Side-chain edits in a minibinder against a DUF59 domain-containing protein

The surface that the binder covered on its target, a DUF59 domain-containing protein, consisted of a loop bearing a glutamate among nonpolar residues, a hydrophobic patch on a helix, and a partly aromatic region near the C terminus. The 93-residue minibinder met it mainly through its first and third helices. All structures and binding changes described here were computed, and none was measured in the lab.

Target sequence: MSTEEEIRNVLKQCYDPEIPVNIVDLGLVYGIEVKDKKVQVKMTLTAPGCPLAGFIVKDVEKKLKAIPGVDEADVQLVWDPPWSPDRMSDNAKKTLGFTR

Starting binder sequence: GPGELNPERMIRYFKDIFRMMIAWMKGSDSEAYRRRSRRRLRRLIRRASREELERILRVLRRWKSIYEGFGNERNARIVQEYIEVVEEVLAEQ

Predicted structure:
Amino acid sequence: MSTEEEIRNVLKQCYDPEIPVNIVDLGLVYGIEVKDKKVQVKMTLTAPGCPLAGFIVKDVEKKLKAIPGVDEADVQLVWDPPWSPDRMSDNAKKTLGFTR
Amino acid sequence: GPGELNPERMIRYFKDIFRMMIAWMKGSDSEAYRRRSRRRLRRLIRRASREELERILRVLRRWKSIYEGFGNERNARIVQEYIEVVEEVLAEQ
Repeated sequence: MSTEEEIRNVLKQCYDPEIPVNIVDLGLVYGIEVKDKKVQVKMTLTAPGCPLAGFIVKDVEKKLKAIPGVDEADVQLVWDPPWSPDRMSDNAKKTLGFTR
Repeated sequence: GPGELNPERMIRYFKDIFRMMIAWMKGSDSEAYRRRSRRRLRRLIRRASREELERILRVLRRWKSIYEGFGNERNARIVQEYIEVVEEVLAEQ
């Protein structure tokens, strides 16, 4: 059975389709629930109405299903609360050049 | 089809654009670096469709505003340089 930490590590390999930073560091992951062999991830994107939204959802579900012991993966896109740049980790801010 | 966004192609554009832009933000303030970075962007996007260019422009404008919100005027200016190159290529369409 996969732990939340194991799930989060896989999510760090998933990238926003418009910003080359993983979805965890961007602060896009709002929740992770693991029950039995099912993983549910609640996440957002940096802007609503992104035409690539379906692509990222499918990519995340595919990577989660590749984890041994995971039979189902369900990614829920949510828009409330809206993403803000303050949600980015210090690592993301450094990578994106917010600090010199 | 024509005018539609291909996800893998757009992801490639954004990866390359942001990689080059961030390298400039962390690098030199020289005019030579500015000219070189703008030229590289132009080459990268010269064959992009109007719809692709418009999406790139929308993302760049959003990120300029984000840098401005953090008070990082230098990086906002660098993003504005990239915005201007995309606008020039769009105008040539």

Each mutant was made from, and compared with, the best binder so far, called the reference. Residues belong to the binder unless marked as the target's.

Phe70 to Arg replaced a ring in helix 3 that rested against target Pro85, Lys93 and Phe98. The predicted outcome was a loss of affinity, and the starting design remained the reference. Arg70 found no lasting partner, the binder shifted, and the salt bridge from Arg55 to target Glu18 was lost. A flexible, charged side chain probably suited this largely nonpolar spot poorly.

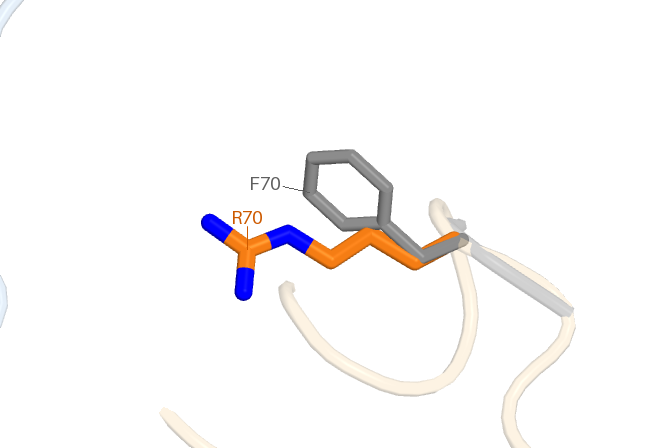
Phe70 to Arg, with the old binder laid onto the new pose, the old side chain gray and the new one orange; target residues, blue in close-ups, are too distant to appear here. These views use one predicted model apiece and draw its polar contacts as dashes; the text follows the consensus of the predictions, so the two can differ.

Lys15 to Phe changed a helix 1 residue that only grazed target Pro20. The computed verdict was an improved binder, which became the reference. Phe15 settled against that proline, and Trp63 gained a hydrogen bond to the backbone of target Glu18. Aromatic rings pack well on proline, which may explain the gain.

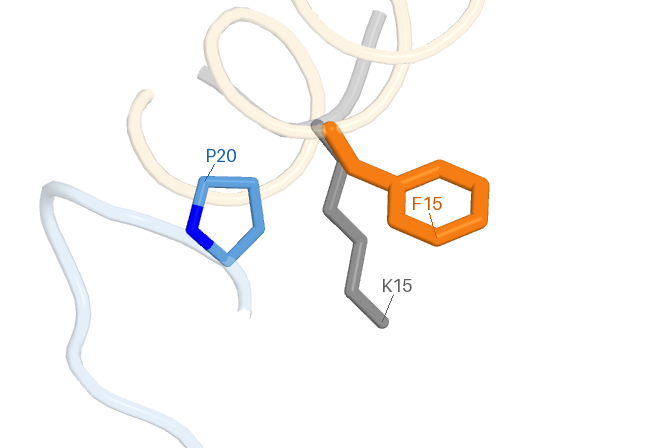
Lys15 to Phe beside target Pro20.

Pro7 to Leu, Phe15 to Met and Phe18 to Ile came together in helix 1. Pro7 had touched target Leu52 and Phe55, Phe15 target Pro20, and Phe18 target Pro20, Val21 and Leu96. Carrying these edits, the binder was predicted to bind far worse than the reference, and they were dropped. It could not be placed reliably. Losing two rings may have loosened the packing, but no single edit could be blamed.

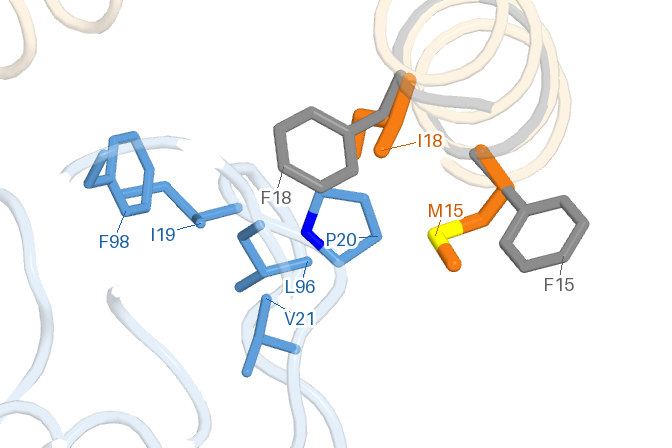
Phe18 to Ile and Phe15 to Met, laid onto the earlier pose, with target Ile19, Pro20, Val21, Leu96 and Phe98.

Phe70 to Tyr added a hydroxyl to a ring then lying among target Pro85, Met88, Lys93, Phe98 and Thr99. Modelled affinity stood far below that of the reference, which was retained. No dependable binding arrangement emerged. The hydroxyl may have been hard to accommodate as the ring sat in this particular binder.

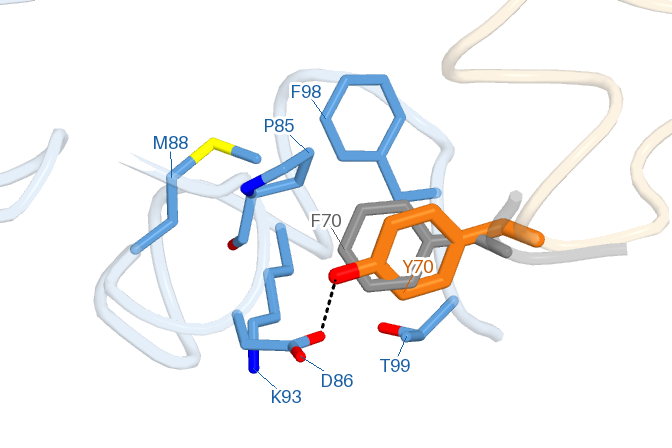
Phe70 to Tyr among target Pro85, Asp86, Met88, Lys93, Phe98 and Thr99.

Lys26 to Glu, Val59 to Met and Phe70 to Ile were combined. Lys26 in helix 1 had brushed target Thr95, Val59 in helix 3 had touched target Glu18, and Phe70 had the neighbours just described. Here the edits raised predicted binding, and all three were carried forward. Glu26 and Met59 kept their predecessors' partners, while Ile70 touched only target Phe98. Met10 and Phe14 now reached target Leu52, and Phe15 reached target Glu18. Helix 1 may have seated better, though the credit could not be divided.

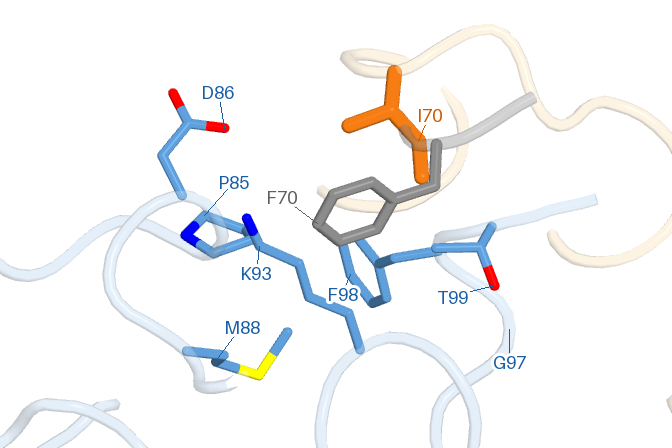
Phe70 to Ile with nearby target residues, including Pro85, Met88, Lys93 and Phe98.

Ile66 to Trp enlarged a helix 3 residue lying against target Phe98. By the prediction, this greatly impaired recognition of the target, and it was not kept. Trp66 added contacts with target Trp83 and Pro85, but Arg62 lost its hydrogen bonds and packing with target Thr46. The bulky ring probably gained its contacts at the expense of that polar anchor.

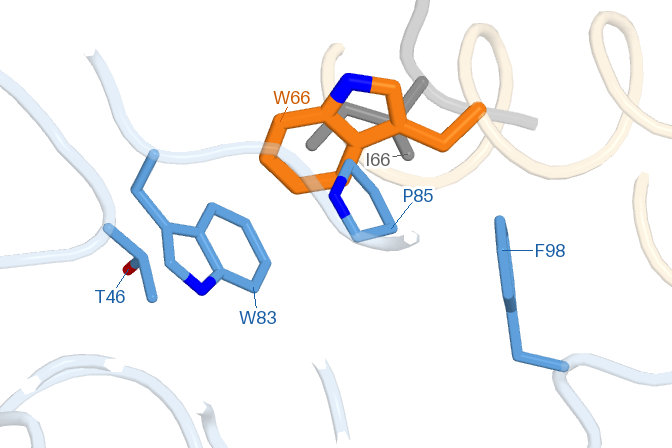
Ile66 to Trp with target Thr46, Trp83, Pro85 and Phe98.

Glu52 to Gln neutralized a helix 3 residue with no persistent target contact. A loss of affinity was predicted, so the reference stood. Gln52 also lacked a partner, and Tyr67 gained packing on target Leu96. The contacts did not explain the loss.

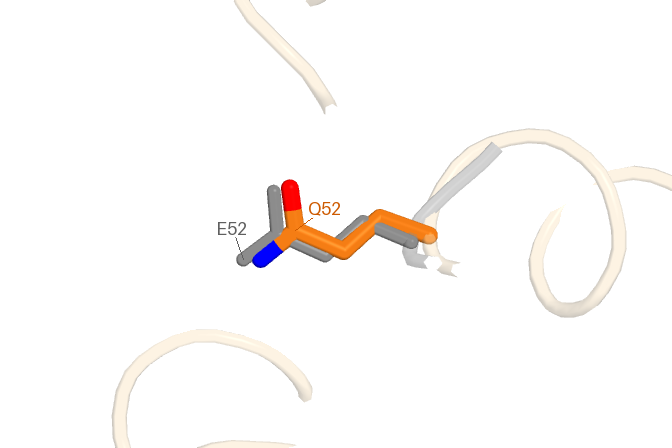
Glu52 to Gln, with no target residue near enough to draw.

Asn75 to Arg lengthened a helix 4 residue that skimmed target Gly97. The computed verdict was a severely impaired binder, which was set aside. Arg75 lay against target Gly97 and hydrogen-bonded to the backbone of target Leu96, while Met10 left target Leu52. A gain at one edge may have disturbed the other, though this hardly accounted for so large a drop.

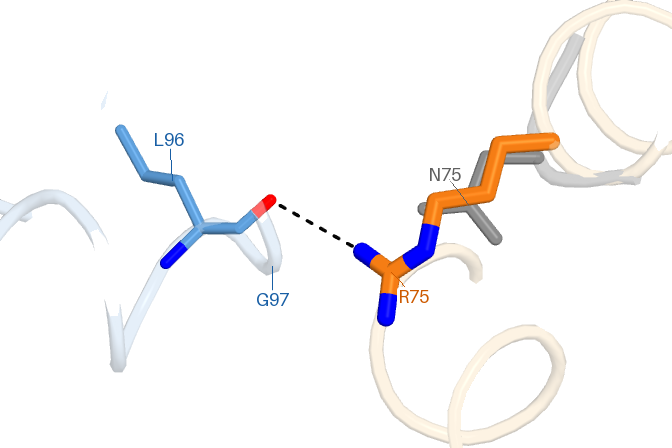
Asn75 to Arg beside target Leu96 and Gly97.

Arg19 to Lys, Glu26 to Arg and Ile70 to Tyr changed residues that, respectively, touched target Pro20, grazed target Thr95 and rested on target Phe98. With these edits, the binder was expected to bind much like the reference, which stayed in place. Lys19 kept the proline contact, and Arg26 brushed target Lys94 and Thr95. Tyr70 packed against target Pro85, Asp86 and Phe98 and hydrogen-bonded to the aspartate. Trp63 gained a hydrogen bond to target Glu18, but Met10 and Phe18 lost target Leu52 and Leu96, respectively. Gains and losses may have cancelled.

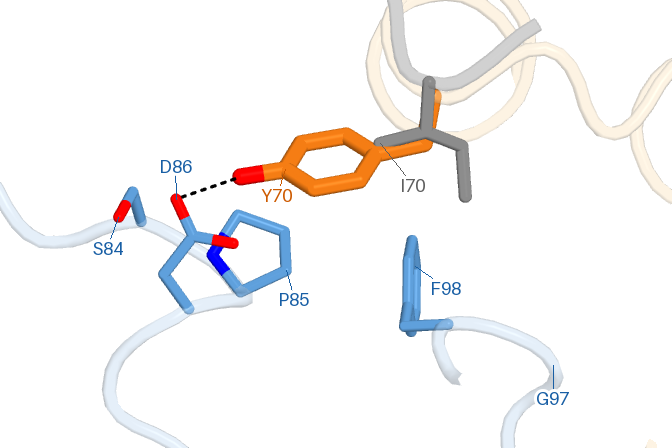
Ile70 to Tyr with target Ser84, Pro85, Asp86, Gly97 and Phe98.

Ile11 to Pro altered a helix 1 residue nestled against target Pro17, Leu52 and Phe55. Predicted affinity fell far below that of the reference, and Ile11 was retained. The binder's placement became uncertain. Proline lacks a backbone amide hydrogen, so it probably disrupted the helix as well as removing hydrophobic bulk.

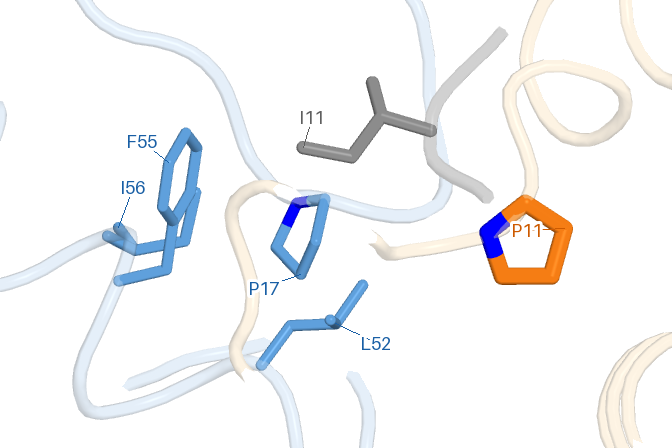
Ile11 to Pro, laid onto the earlier pose, with target Pro17, Leu52, Phe55 and Ile56.

Phe15 to Val shortened a side chain that by then covered target Tyr15, Glu18, Ile19 and Pro20. This sharply lowered modelled binding and was discarded. Val15 made only glancing contact with target Glu18 and Pro20, and was probably too short to cover the loop.

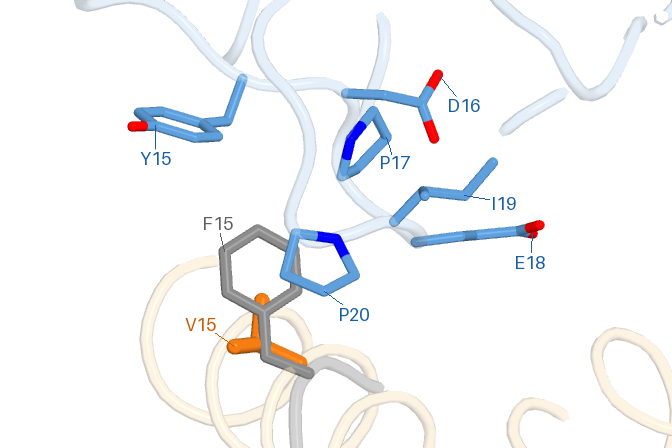
Phe15 to Val against target Tyr15 through Pro20.

Met10 to Glu, Glu26 to Arg and Ile66 to Trp were made together. Met10 had touched target Leu52, Glu26 had grazed target Thr95, and Ile66 had rested on target Phe98. As computed, the combination severely impaired recognition, and the reference was unchanged. No trustworthy complex was obtained. Trp66 had already been unfavourable alone, and a charge beside the target leucine may have added to the cost.

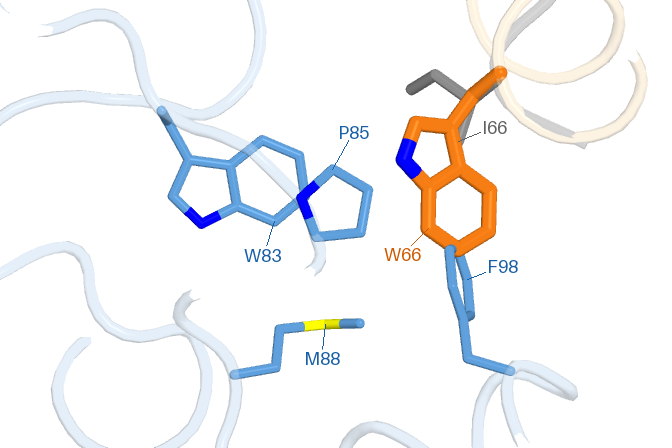
Ile66 to Trp, laid onto the earlier pose, with target Trp83, Pro85, Met88 and Phe98.

Ile70 to Tyr, on its own, replaced a residue whose sole partner was target Phe98. The predicted outcome was a gain of affinity, making this mutant the reference. Tyr70 hydrogen-bonded to target Asp86 and the backbone of target Phe98, and packed against target Phe98 and Arg100. Trp63 also gained a hydrogen bond to target Glu18. These bonds plausibly supplied the gain, but context mattered. Tyrosine had fared very poorly before Glu26 and Met59 were present, and its benefit had vanished alongside Lys19 and Arg26.

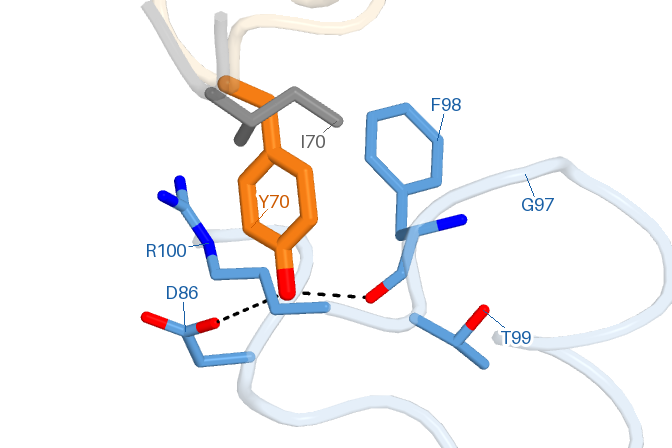
Ile70 to Tyr with target Asp86 and Gly97 through Arg100.

Met25 to Asp, Met59 to Arg and Tyr67 to Val spanned helices 1 and 3. Met25 had brushed target Leu96, and Met59 had lain against target Glu18. Tyr67 had touched target Leu96 and Phe98 and hydrogen-bonded to the leucine's backbone. The predicted verdict was a much poorer binder, and the edits were dropped. With no reliable structure and three simultaneous edits, the loss of Tyr67's contacts was only one possible cause.

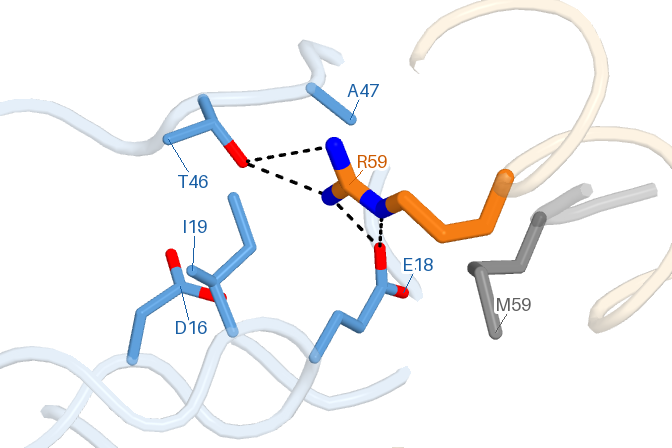
Met59 to Arg with target Asp16, Glu18, Ile19, Thr46 and Ala47.

Glu8 to Trp changed a helix 1 residue that leaned on target Phe55. Carrying it, the binder was expected to bind far worse than the reference, so Glu8 stayed. Trp8 still touched target Phe55, while Tyr67 lost its packing on target Leu96. These small differences did not explain the size of the loss.

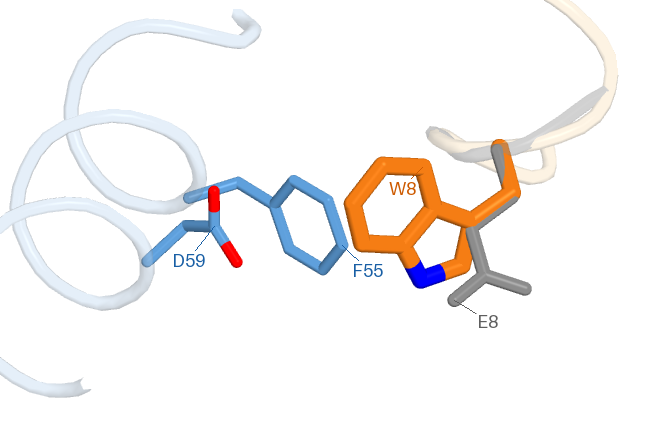
Glu8 to Trp beside target Phe55 and Asp59.

Glu8 to Asn put a shorter, neutral side chain at the same contact with target Phe55. Computed affinity stood far below that of the reference, and the edit was rejected. The complex could not be modelled with confidence. Both replacements removed a negative charge and a good helix former, so either property may have mattered.

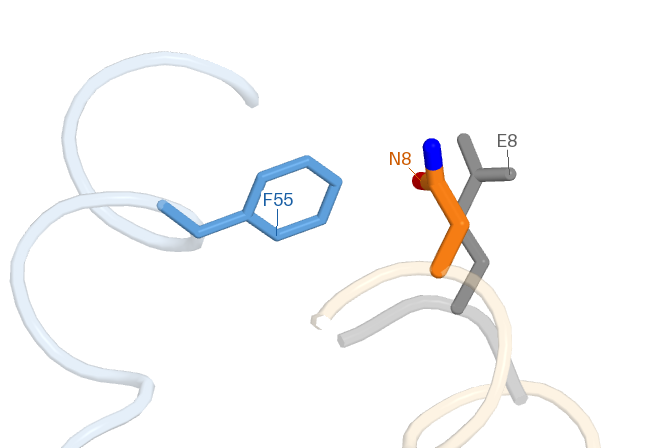
Glu8 to Asn beside target Phe55.

Phe15 to Lys restored the starting residue where the ring spanned target Tyr15 and Pro17 through Pro20. Here the edit lowered predicted binding, and Phe15 was kept. Lys15 hydrogen-bonded to the backbone of target Asp16 but packed only against target Ile19 and Pro20, and Phe18 lost target Leu96. Lysine's long chain probably replaced part of the ring's coverage, more than valine had.

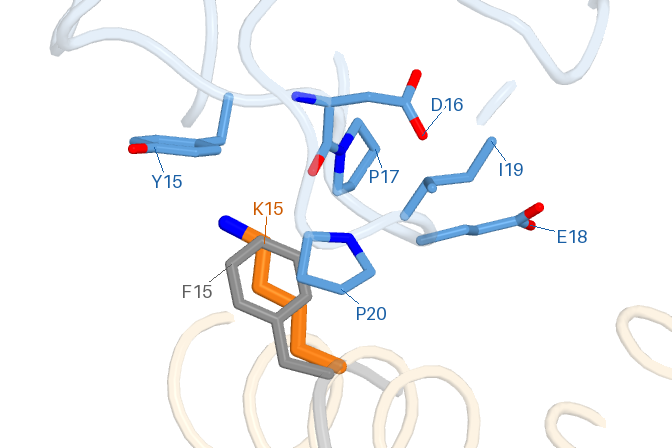
Phe15 to Lys against target Tyr15 through Pro20.

The best design overall carried Lys15 to Phe, Lys26 to Glu, Val59 to Met and Phe70 to Tyr. It was predicted to bind far better than the starting design, with a confidently modelled interface.

Final binder sequence: GPGELNPERMIRYFFDIFRMMIAWMEGSDSEAYRRRSRRRLRRLIRRASREELERILRMLRRWKSIYEGYGNERNARIVQEYIEVVEEVLAEQ

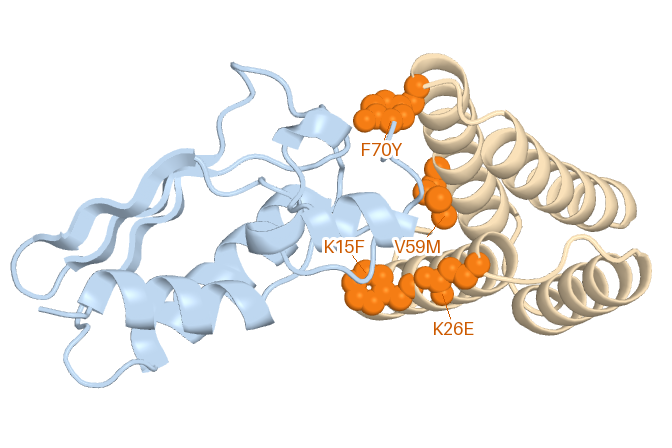
The whole final complex, with the target pale blue, the binder pale orange and the side chains that differ from the start as orange spheres.

The predictions favoured a binder that enclosed the target loop around Glu18. On one side, an aromatic ring at position 15 served better than lysine or valine, alongside Phe14 and Phe18. On the other, Met59 packed against the target glutamate, Trp63 hydrogen-bonded to it, and Arg62 formed a salt bridge with it while also bonding to target Thr46. Nonpolar Pro7 and Ile11 covered target Phe55, where glutamate was preferred at position 8. Around target Phe98, the favoured set was a moderately sized Ile66, Tyr67 bonded to the target backbone, and Tyr70 reaching target Asp86, the last in the company of Glu26 and Met59. The roles of positions 7, 14, 18, 59, 62, 63 and 67 rested on modelled contacts, since none was edited alone. The predictions disfavoured proline at 11, tryptophan at 8 or 66, arginine at 70 or 75, and neutral amides at 8 or 52, and they often penalized new contacts that came at the cost of existing ones.